A lone phenylalanine was the only aromatic residue in the site studied here, on a superoxide dismutase family protein from Polymorphobacter multimanifer. Around it lay strands bearing aliphatic side chains and arginines, bordered by loops.

Target sequence: MRALLPLLLVLSGCAADRATSLGKVGGEAPRLVLTTPLVATNGATIGEAVLTEVASVDRIFIRAKGLPAGRHPVTIHAVARCSGDGFADAGAELPGVLPPIEAESDGRADLFADLPAPRLRGAADARLDADGMALIVRVAGQPIGCAAFRAR

Starting nanobody: EVQLVESGGGLVQAGGFLRLSCELRGSTSSTTTAAWFRQAPGKEREFVAGMLGVIIAAEFVKGRFTISRDNAKSTVYLQMSSLKPEDTAIYFCARGKEDGWFSFGEDDLYWGRGTQVTVSS

This is the structural model for those sequences.
Amino acid sequence: MRALLPLLLVLSGCAADRATSLGKVGGEAPRLVLTTPLVATNGATIGEAVLTEVASVDRIFIRAKGLPAGRHPVTIHAVARCSGDGFADAGAELPGVLPPIEAESDGRADLFADLPAPRLRGAADARLDADGMALIVRVAGQPIGCAAFRAR
Amino acid sequence: EVQLVESGGGLVQAGGFLRLSCELRGSTSSTTTAAWFRQAPGKEREFVAGMLGVIIAAEFVKGRFTISRDNAKSTVYLQMSSLKPEDTAIYFCARGKEDGWFSFGEDDLYWGRGTQVTVSS
Repeated sequence: MRALLPLLLVLSGCAADRATSLGKVGGEAPRLVLTTPLVATNGATIGEAVLTEVASVDRIFIRAKGLPAGRHPVTIHAVARCSGDGFADAGAELPGVLPPIEAESDGRADLFADLPAPRLRGAADARLDADGMALIVRVAGQPIGCAAFRAR
Repeated sequence: EVQLVESGGGLVQAGGFLRLSCELRGSTSSTTTAAWFRQAPGKEREFVAGMLGVIIAAEFVKGRFTISRDNAKSTVYLQMSSLKPEDTAIYFCARGKEDGWFSFGEDDLYWGRGTQVTVSS
């Protein structure tokens, strides 16, 4: 471990905060940042999801723990609600292809990508309508993680 | 009531470093997020860096500033290195009024009073 041995256990969260930084995502200053927990079906927090609006594009970042190694689909849903069997209350899957979240052998997983059209805000078809939106992570077809982004 | 108290500003020579602190009081449950902005004389306030679920920094930072948190002290830090005269500004700490929502217009954030950073050549 690093020369920060006396801080190892106390600052585990700080080490995790250094693992990935959105400060390197294309250099544009944000206009809006939305953050929400990624929750498992039992309600436990297994990660964090972040949407960032910049001038040219919207971006998604997901960090998760405890996923089996490999590539896992992430889908966009119509309602900001992570309840119901298999997150059924998140509503219908919306169009828009995201790359999968990639999990390492130790279970850490990250997704960083441009969010496909439409934009988060600013149009009649904006993703953050009155019902908000949700993201669902699936492993072997099973929904295992959900992040809900409320509209304003 | 949310209150943000900045400290650590001052006068420093170019190439030097400072650590700014922002103590967060009255925080809501679960939020550990904060952002730093700066305003130079005659310029608009601009985003510097934030701990917003993940760490985000403006392009002009170019790796010179890092942001960190000490949860036991409810304090967020901006570690500034390789300071340039262009970094001279009042630095402000900010926090979203709504949990999980950081709109970078003034009406959507709680603001600290600011701390002056002056970088001399």

Residues are numbered sequentially along each chain, without an antibody numbering scheme. All structures and binding effects described here came from prediction, and none from the laboratory.

At the outset, the binder's CDR2 covered the target's Leu22, Val33, Val50 and Phe61. CDR3 formed backbone hydrogen bonds with the strand from Arg31 to Thr35, and salt bridges with Arg152. Each mutant was compared with the best design so far, called the parent sequence.

## Mutant 1: L52E and A58L

The binder's Leu52, in CDR2, rested on the target's Val33, while its Ala58 had no steady contact. Following L52E and A58L, predicted binding was greatly reduced, and the parent sequence was kept. No reliable pose emerged. A carboxylate against valine would lose water without gaining a partner, a plausible cause, although A58L may have contributed.

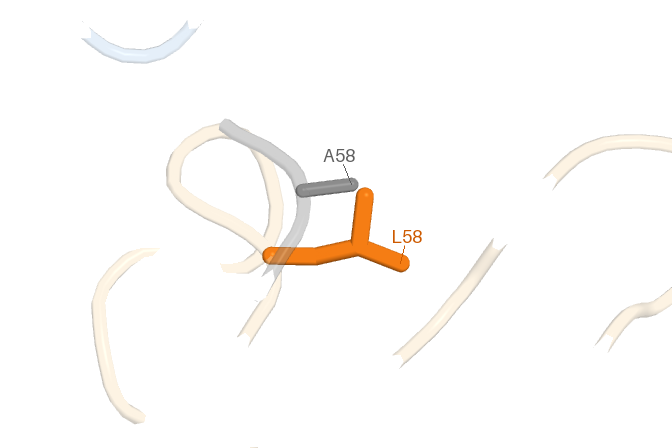
A58L overlaid on the parent pose, with the old side chain gray, the new one orange, and no target residue (blue in these close-ups) near enough to draw. Only one of the repeated predictions is pictured each time, with dashes for its possible hydrogen bonds; only those that persist from model to model count as bonds in the text.

## Mutant 2: S103R

Ser103 in CDR3 only grazed the target's Arg31, Leu32 and Arg121. As a result of S103R, predicted affinity fell, and the substitution was dropped. The pose moved, and the new arginine lay against Leu32 but close to the target's Arg152. Like-charge repulsion, perhaps with added bulk, probably outweighed the packing.

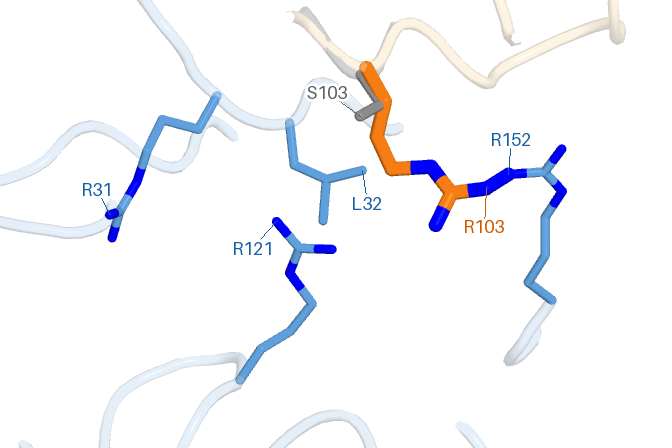
S103R with the target's Arg31, Leu32, Arg121 and Arg152.

## Mutant 3: G100A

Gly100 in CDR3 formed a backbone hydrogen bond with the target's Thr35. G100A was expected to weaken the complex severely and was discarded. The mutant could not be placed with confidence. Glycine fits tight spaces and adopts backbone angles unfavorable to other residues, so even a methyl group may have disrupted the pairing.

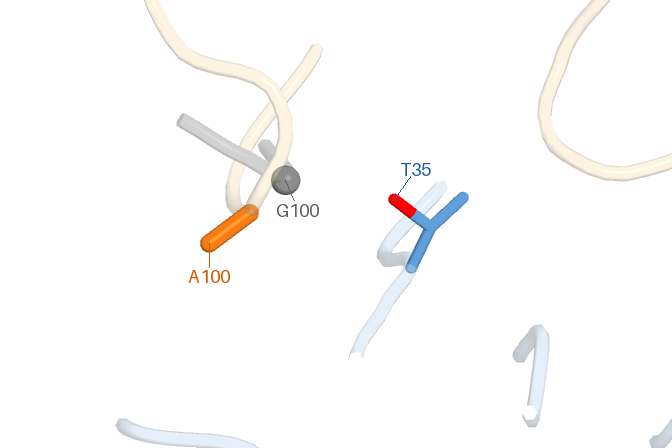
G100A beside the target's Thr35.

## Mutant 4: I56K

Ile56 in CDR2 contacted the target's Leu22 and Val33. For I56K, computed binding was far lower, and the parent sequence stood. No dependable arrangement of the complex was found. The likely difficulty was a charged amine on a nonpolar patch with nothing to neutralize it.

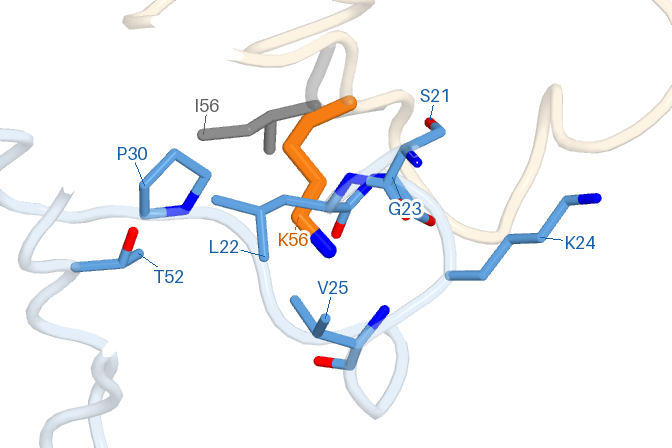
I56K overlaid on the parent pose, near the target's Leu22, Lys24, Pro30 and Thr52.

## Mutant 5: V54M and S103Y

Val54 in CDR2 touched the target's Val50 and Phe61, while the binder's Ser103 sat lightly by Arg31, Leu32 and Arg121. With V54M and S103Y, engagement was predicted to be impaired, and neither was retained. Met54 kept Phe61 but lost Val50, and Tyr103 reached Leu32, Arg121 and Arg152. Methionine may have fitted poorly, or tyrosine may have crowded the strand; the pair could not distinguish these possibilities.

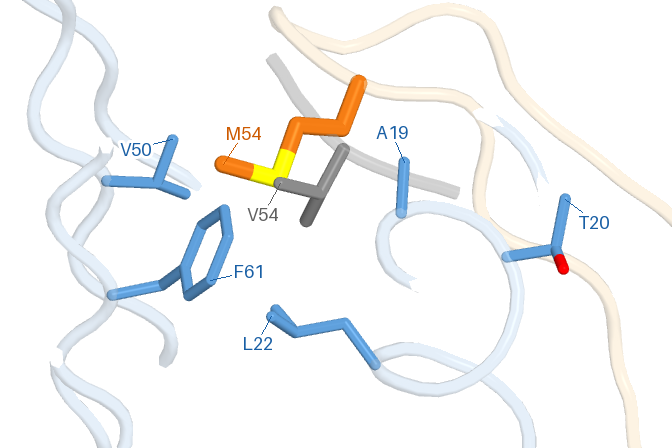
V54M with the target's Leu22, Val50 and Phe61.

## Mutant 6: L52I and E59D

In CDR2, Leu52 lay on the target's Val33 and Glu59 on its Gly27. Following L52I and E59D, modelled binding was reduced, so both were set aside. In a shifted pose, Ile52 still met Val33, while Asp59 contacted Lys24, Gly26 and Gly27 and hydrogen-bonded to the Gly27 backbone. These contacts did not explain the decline.

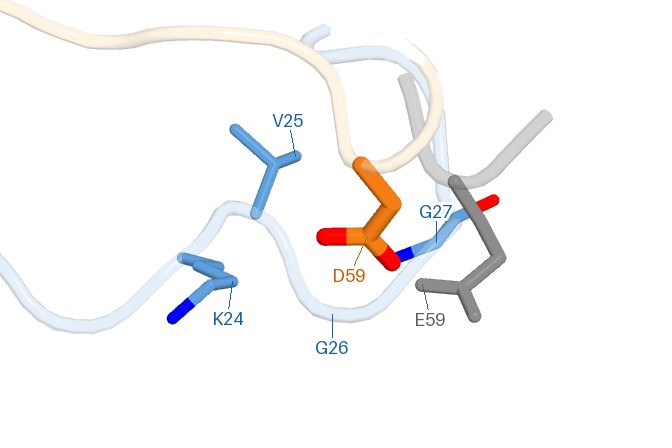
E59D beside the target's loop from Lys24 to Gly27.

## Mutant 7: W101Y and F104D

Trp101 in CDR3 touched the target's Leu32, Leu34, Leu128 and Arg152. The binder's Phe104 covered Pro30, Arg31 and Val33 and paired with the Arg31 backbone. As a result of W101Y and F104D, predicted affinity rose, and this mutant became the parent sequence.

Tyr101 retained its predecessor's partners except Leu128, and Asp104 kept only Arg31, including the backbone bond. As the pose adjusted, the binder's Leu52 reached Pro30 and its Asp108 lost a salt bridge to Arg152. Smaller side chains may have let the loop settle better, and an acid suited the arginine-rich surroundings, but neither substitution was tested alone.

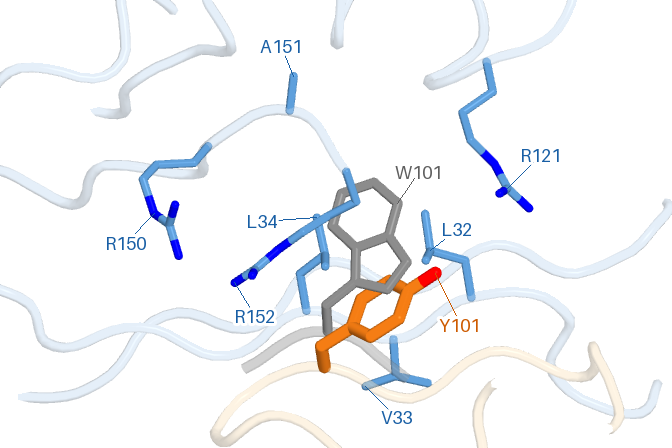
W101Y with the target's Leu32, Leu34 and Arg152.

## Mutant 8: F102Y

Phe102 in CDR3 lay over the target's Pro30 and Val33, with a backbone hydrogen bond to the latter. F102Y was expected to strengthen the complex and was carried forward. Tyr102 preserved those interactions and added Leu32 in a shifted pose. No hydrogen bond to the target was seen for its hydroxyl, so the benefit probably came from better seating of the ring.

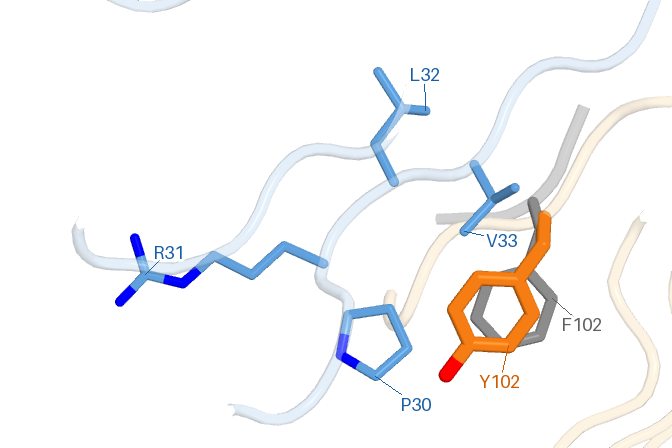
F102Y against the target's strand and adjoining loop, from Pro30 to Val33.

## Mutant 9: Y102I and S103Y

The binder's Tyr102 spanned the target's Pro30, Leu32 and Val33 and paired with the Val33 backbone, while its Ser103 brushed Arg31 and Leu32. For Y102I and S103Y, predicted binding was much lower, and the pair was rejected. No convincing pose was obtained. Losing the flat ring may have removed an anchor, although tyrosine at 103 had also appeared in an earlier unfavorable mutant.

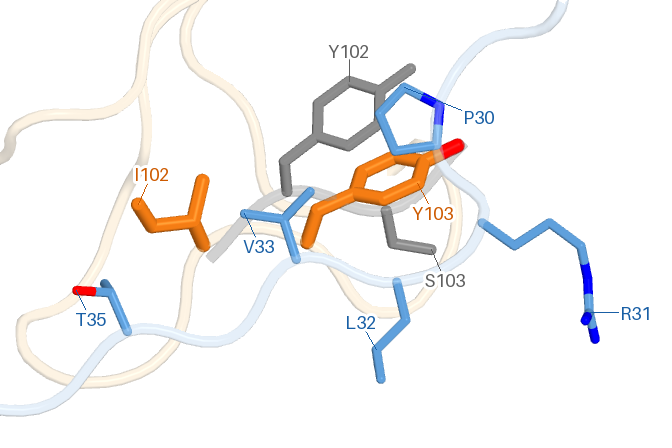
Y102I and S103Y with the target's Pro30, Arg31, Leu32 and Val33.

## Mutant 10: V54L and I56F

By now, the binder's Val54 touched the target's Leu22, Val50 and Phe61, and its Ile56 touched only Pro30. With V54L and I56F, engagement was predicted to be enhanced, and both entered the parent sequence. Leu54 held Val50 and Phe61, while Phe56 extended across Pro30, Val33 and the target's Thr52. The larger side chains probably filled this mostly nonpolar surface better, though their shares were not separated.

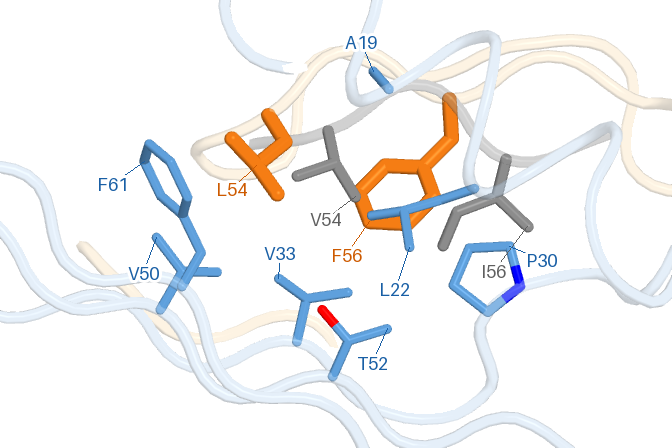
V54L and I56F with the target's Pro30, Val33, Val50, Thr52 and Phe61.

## Mutant 11: E98D and Y101D

In CDR3, Glu98 formed a salt bridge with the target's Arg152, and Tyr101 leaned on Leu32, Leu34 and Arg152. Following E98D and Y101D, computed binding was reduced, and the parent sequence remained.

Asp98 bridged to Arg150 and Arg152. Asp101 bridged to Arg152, touched Leu34 and hydrogen-bonded to the Thr35 backbone, but lost Leu32. The pose shifted, separating the binder's Gly100 from its Thr35 bond and its Leu52 from Pro30. Exposed salt bridges, which compete with water, apparently could not replace ring packing and backbone pairing.

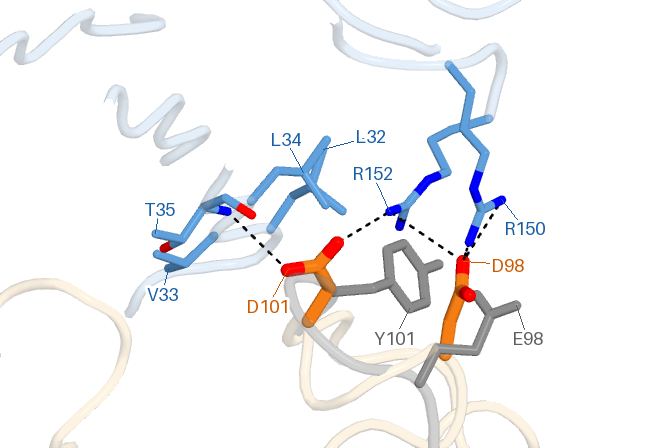
Y101D and E98D with the target's Leu34, Thr35, Arg150 and Arg152.

## Mutant 12: F56L and D104E

The binder's Phe56 covered the target's Pro30, Val33 and Thr52, and its Asp104 lay against Arg31, bonded through the backbone. As a result of F56L and D104E, predicted affinity dropped sharply, and neither was adopted. Glu104 kept those interactions and added a salt bridge to Arg31, but Leu56 reached only Pro30. Lost nonpolar coverage was the likelier cause, though the longer acid could not be excluded.

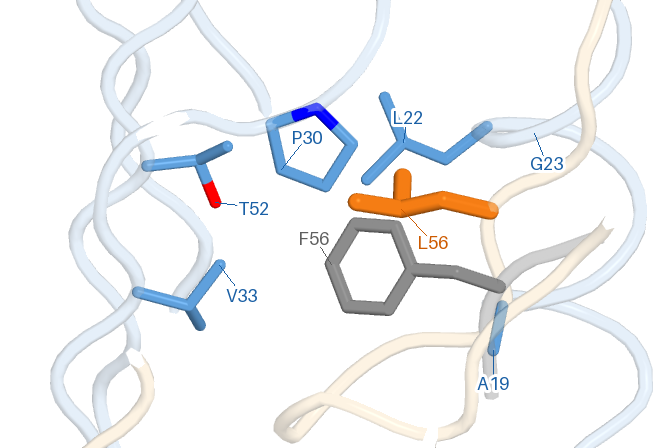
F56L with the target's Leu22, Pro30, Val33 and Thr52.

## Mutant 13: T33A and G105D

Neither the binder's Thr33, in CDR1, nor its Gly105, in CDR3, made steady contact with the target. T33A and G105D were expected to strengthen the complex, and the mutant became the parent sequence. The new residues also lacked steady contacts. Elsewhere, the binder's Leu52 exchanged Pro30 for Thr35, and its Gly53 backbone gained a hydrogen bond to the target's Arg63. The effect was presumably indirect, perhaps through loop positioning.

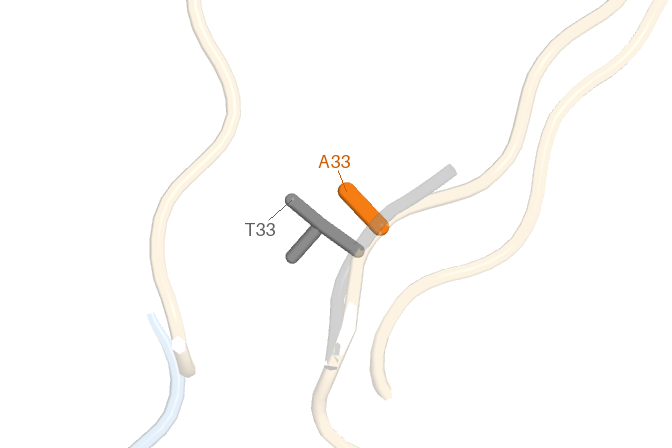
T33A, with no target residue close enough to draw.

## Mutant 14: F56T

The binder's Phe56 now contacted the target's Leu22, Pro30, Val33 and Thr52. For F56T, modelled binding was lower, so phenylalanine stayed. The pose moved, and Thr56 touched only Pro30. This single substitution supported the inference that the patch needed a broad nonpolar side chain.

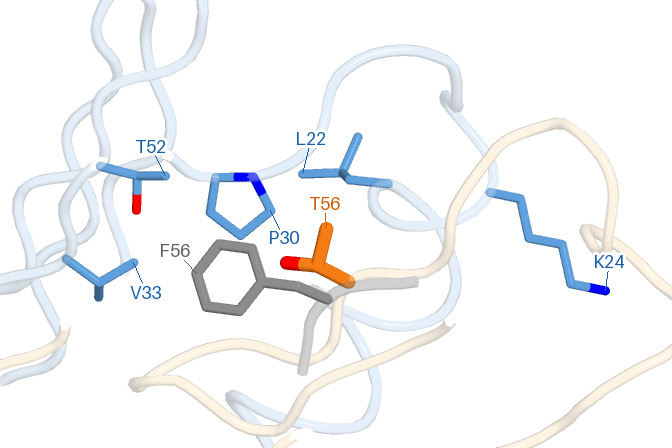
F56T with the target's Leu22, Pro30, Val33 and Thr52.

## Mutant 15: L52D and D104H

The binder's Leu52 rested on the target's Val33 and Thr35, and its Asp104 paired with Arg31. With L52D and D104H, engagement was predicted to be severely impaired, and both were discarded. Asp52 still touched Val33 and hydrogen-bonded to Thr35, and His104 kept the Arg31 interactions, but the binder's Gly53 lost its bond to Arg63. As with L52E, an acid beside valine was a plausible liability, although removing the charge at 104 may also have mattered.

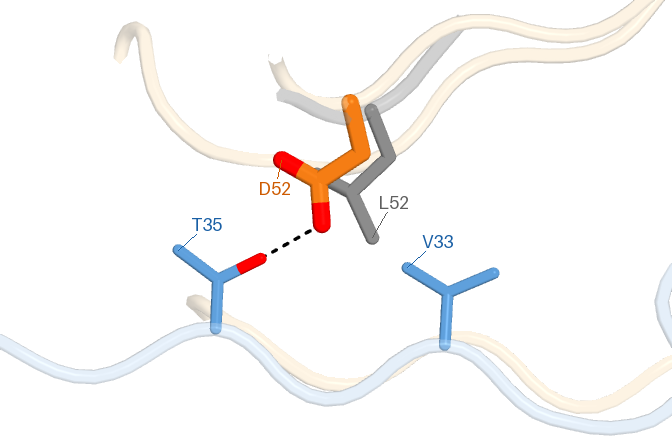
L52D with the target's Val33 and Thr35.

## What the predictions favored

The best design was mutant 13, which carried T33A, V54L, I56F, W101Y, F102Y, F104D and G105D. Its interface was modelled with confidence, and its predicted binding far exceeded that of the starting nanobody.

Final sequence: EVQLVESGGGLVQAGGFLRLSCELRGSTSSTTAAAWFRQAPGKEREFVAGMLGLIFAAEFVKGRFTISRDNAKSTVYLQMSSLKPEDTAIYFCARGKEDGYYSDDEDDLYWGRGTQVTVSS

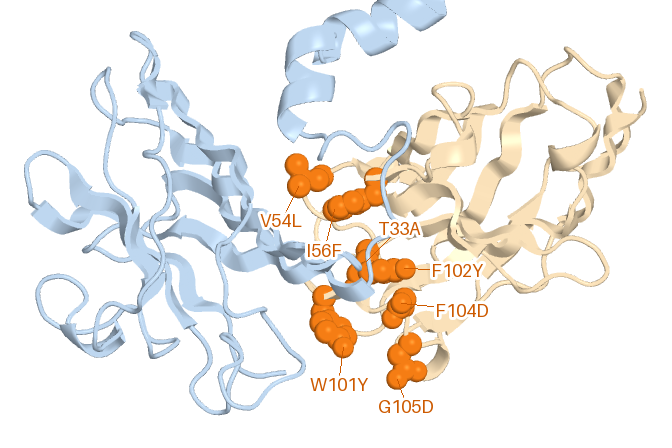
The final complex, with the target pale blue, the binder pale orange and side chains that differ from the start as orange spheres.

The predictions favored a CDR3 paired with the target's strand, through backbone bonds from binder positions 100, 102 and 104 to Thr35, Val33 and Arg31. The preferred side chains were glycine at 100, tyrosines at 101 and 102, a small serine at 103 and aspartate at 104, with Glu98 reaching the target's Arg150 and Arg152. In CDR2, they favored nonpolar cover: leucine at 52 on the target's Val33, leucine at 54 on Val50 and Phe61, and phenylalanine at 56 across Leu22, Pro30, Val33 and Thr52.

They disfavored alanine at binder position 100, arginine at 103, and lysine or a smaller side chain in place of Phe56. On the less certain evidence of paired substitutions, they also disfavored acids at 52, tyrosine at 103 and loss of the rings at 101 or 102. Extra salt bridges or hydrogen bonds did not rescue mutants that had given up nonpolar packing.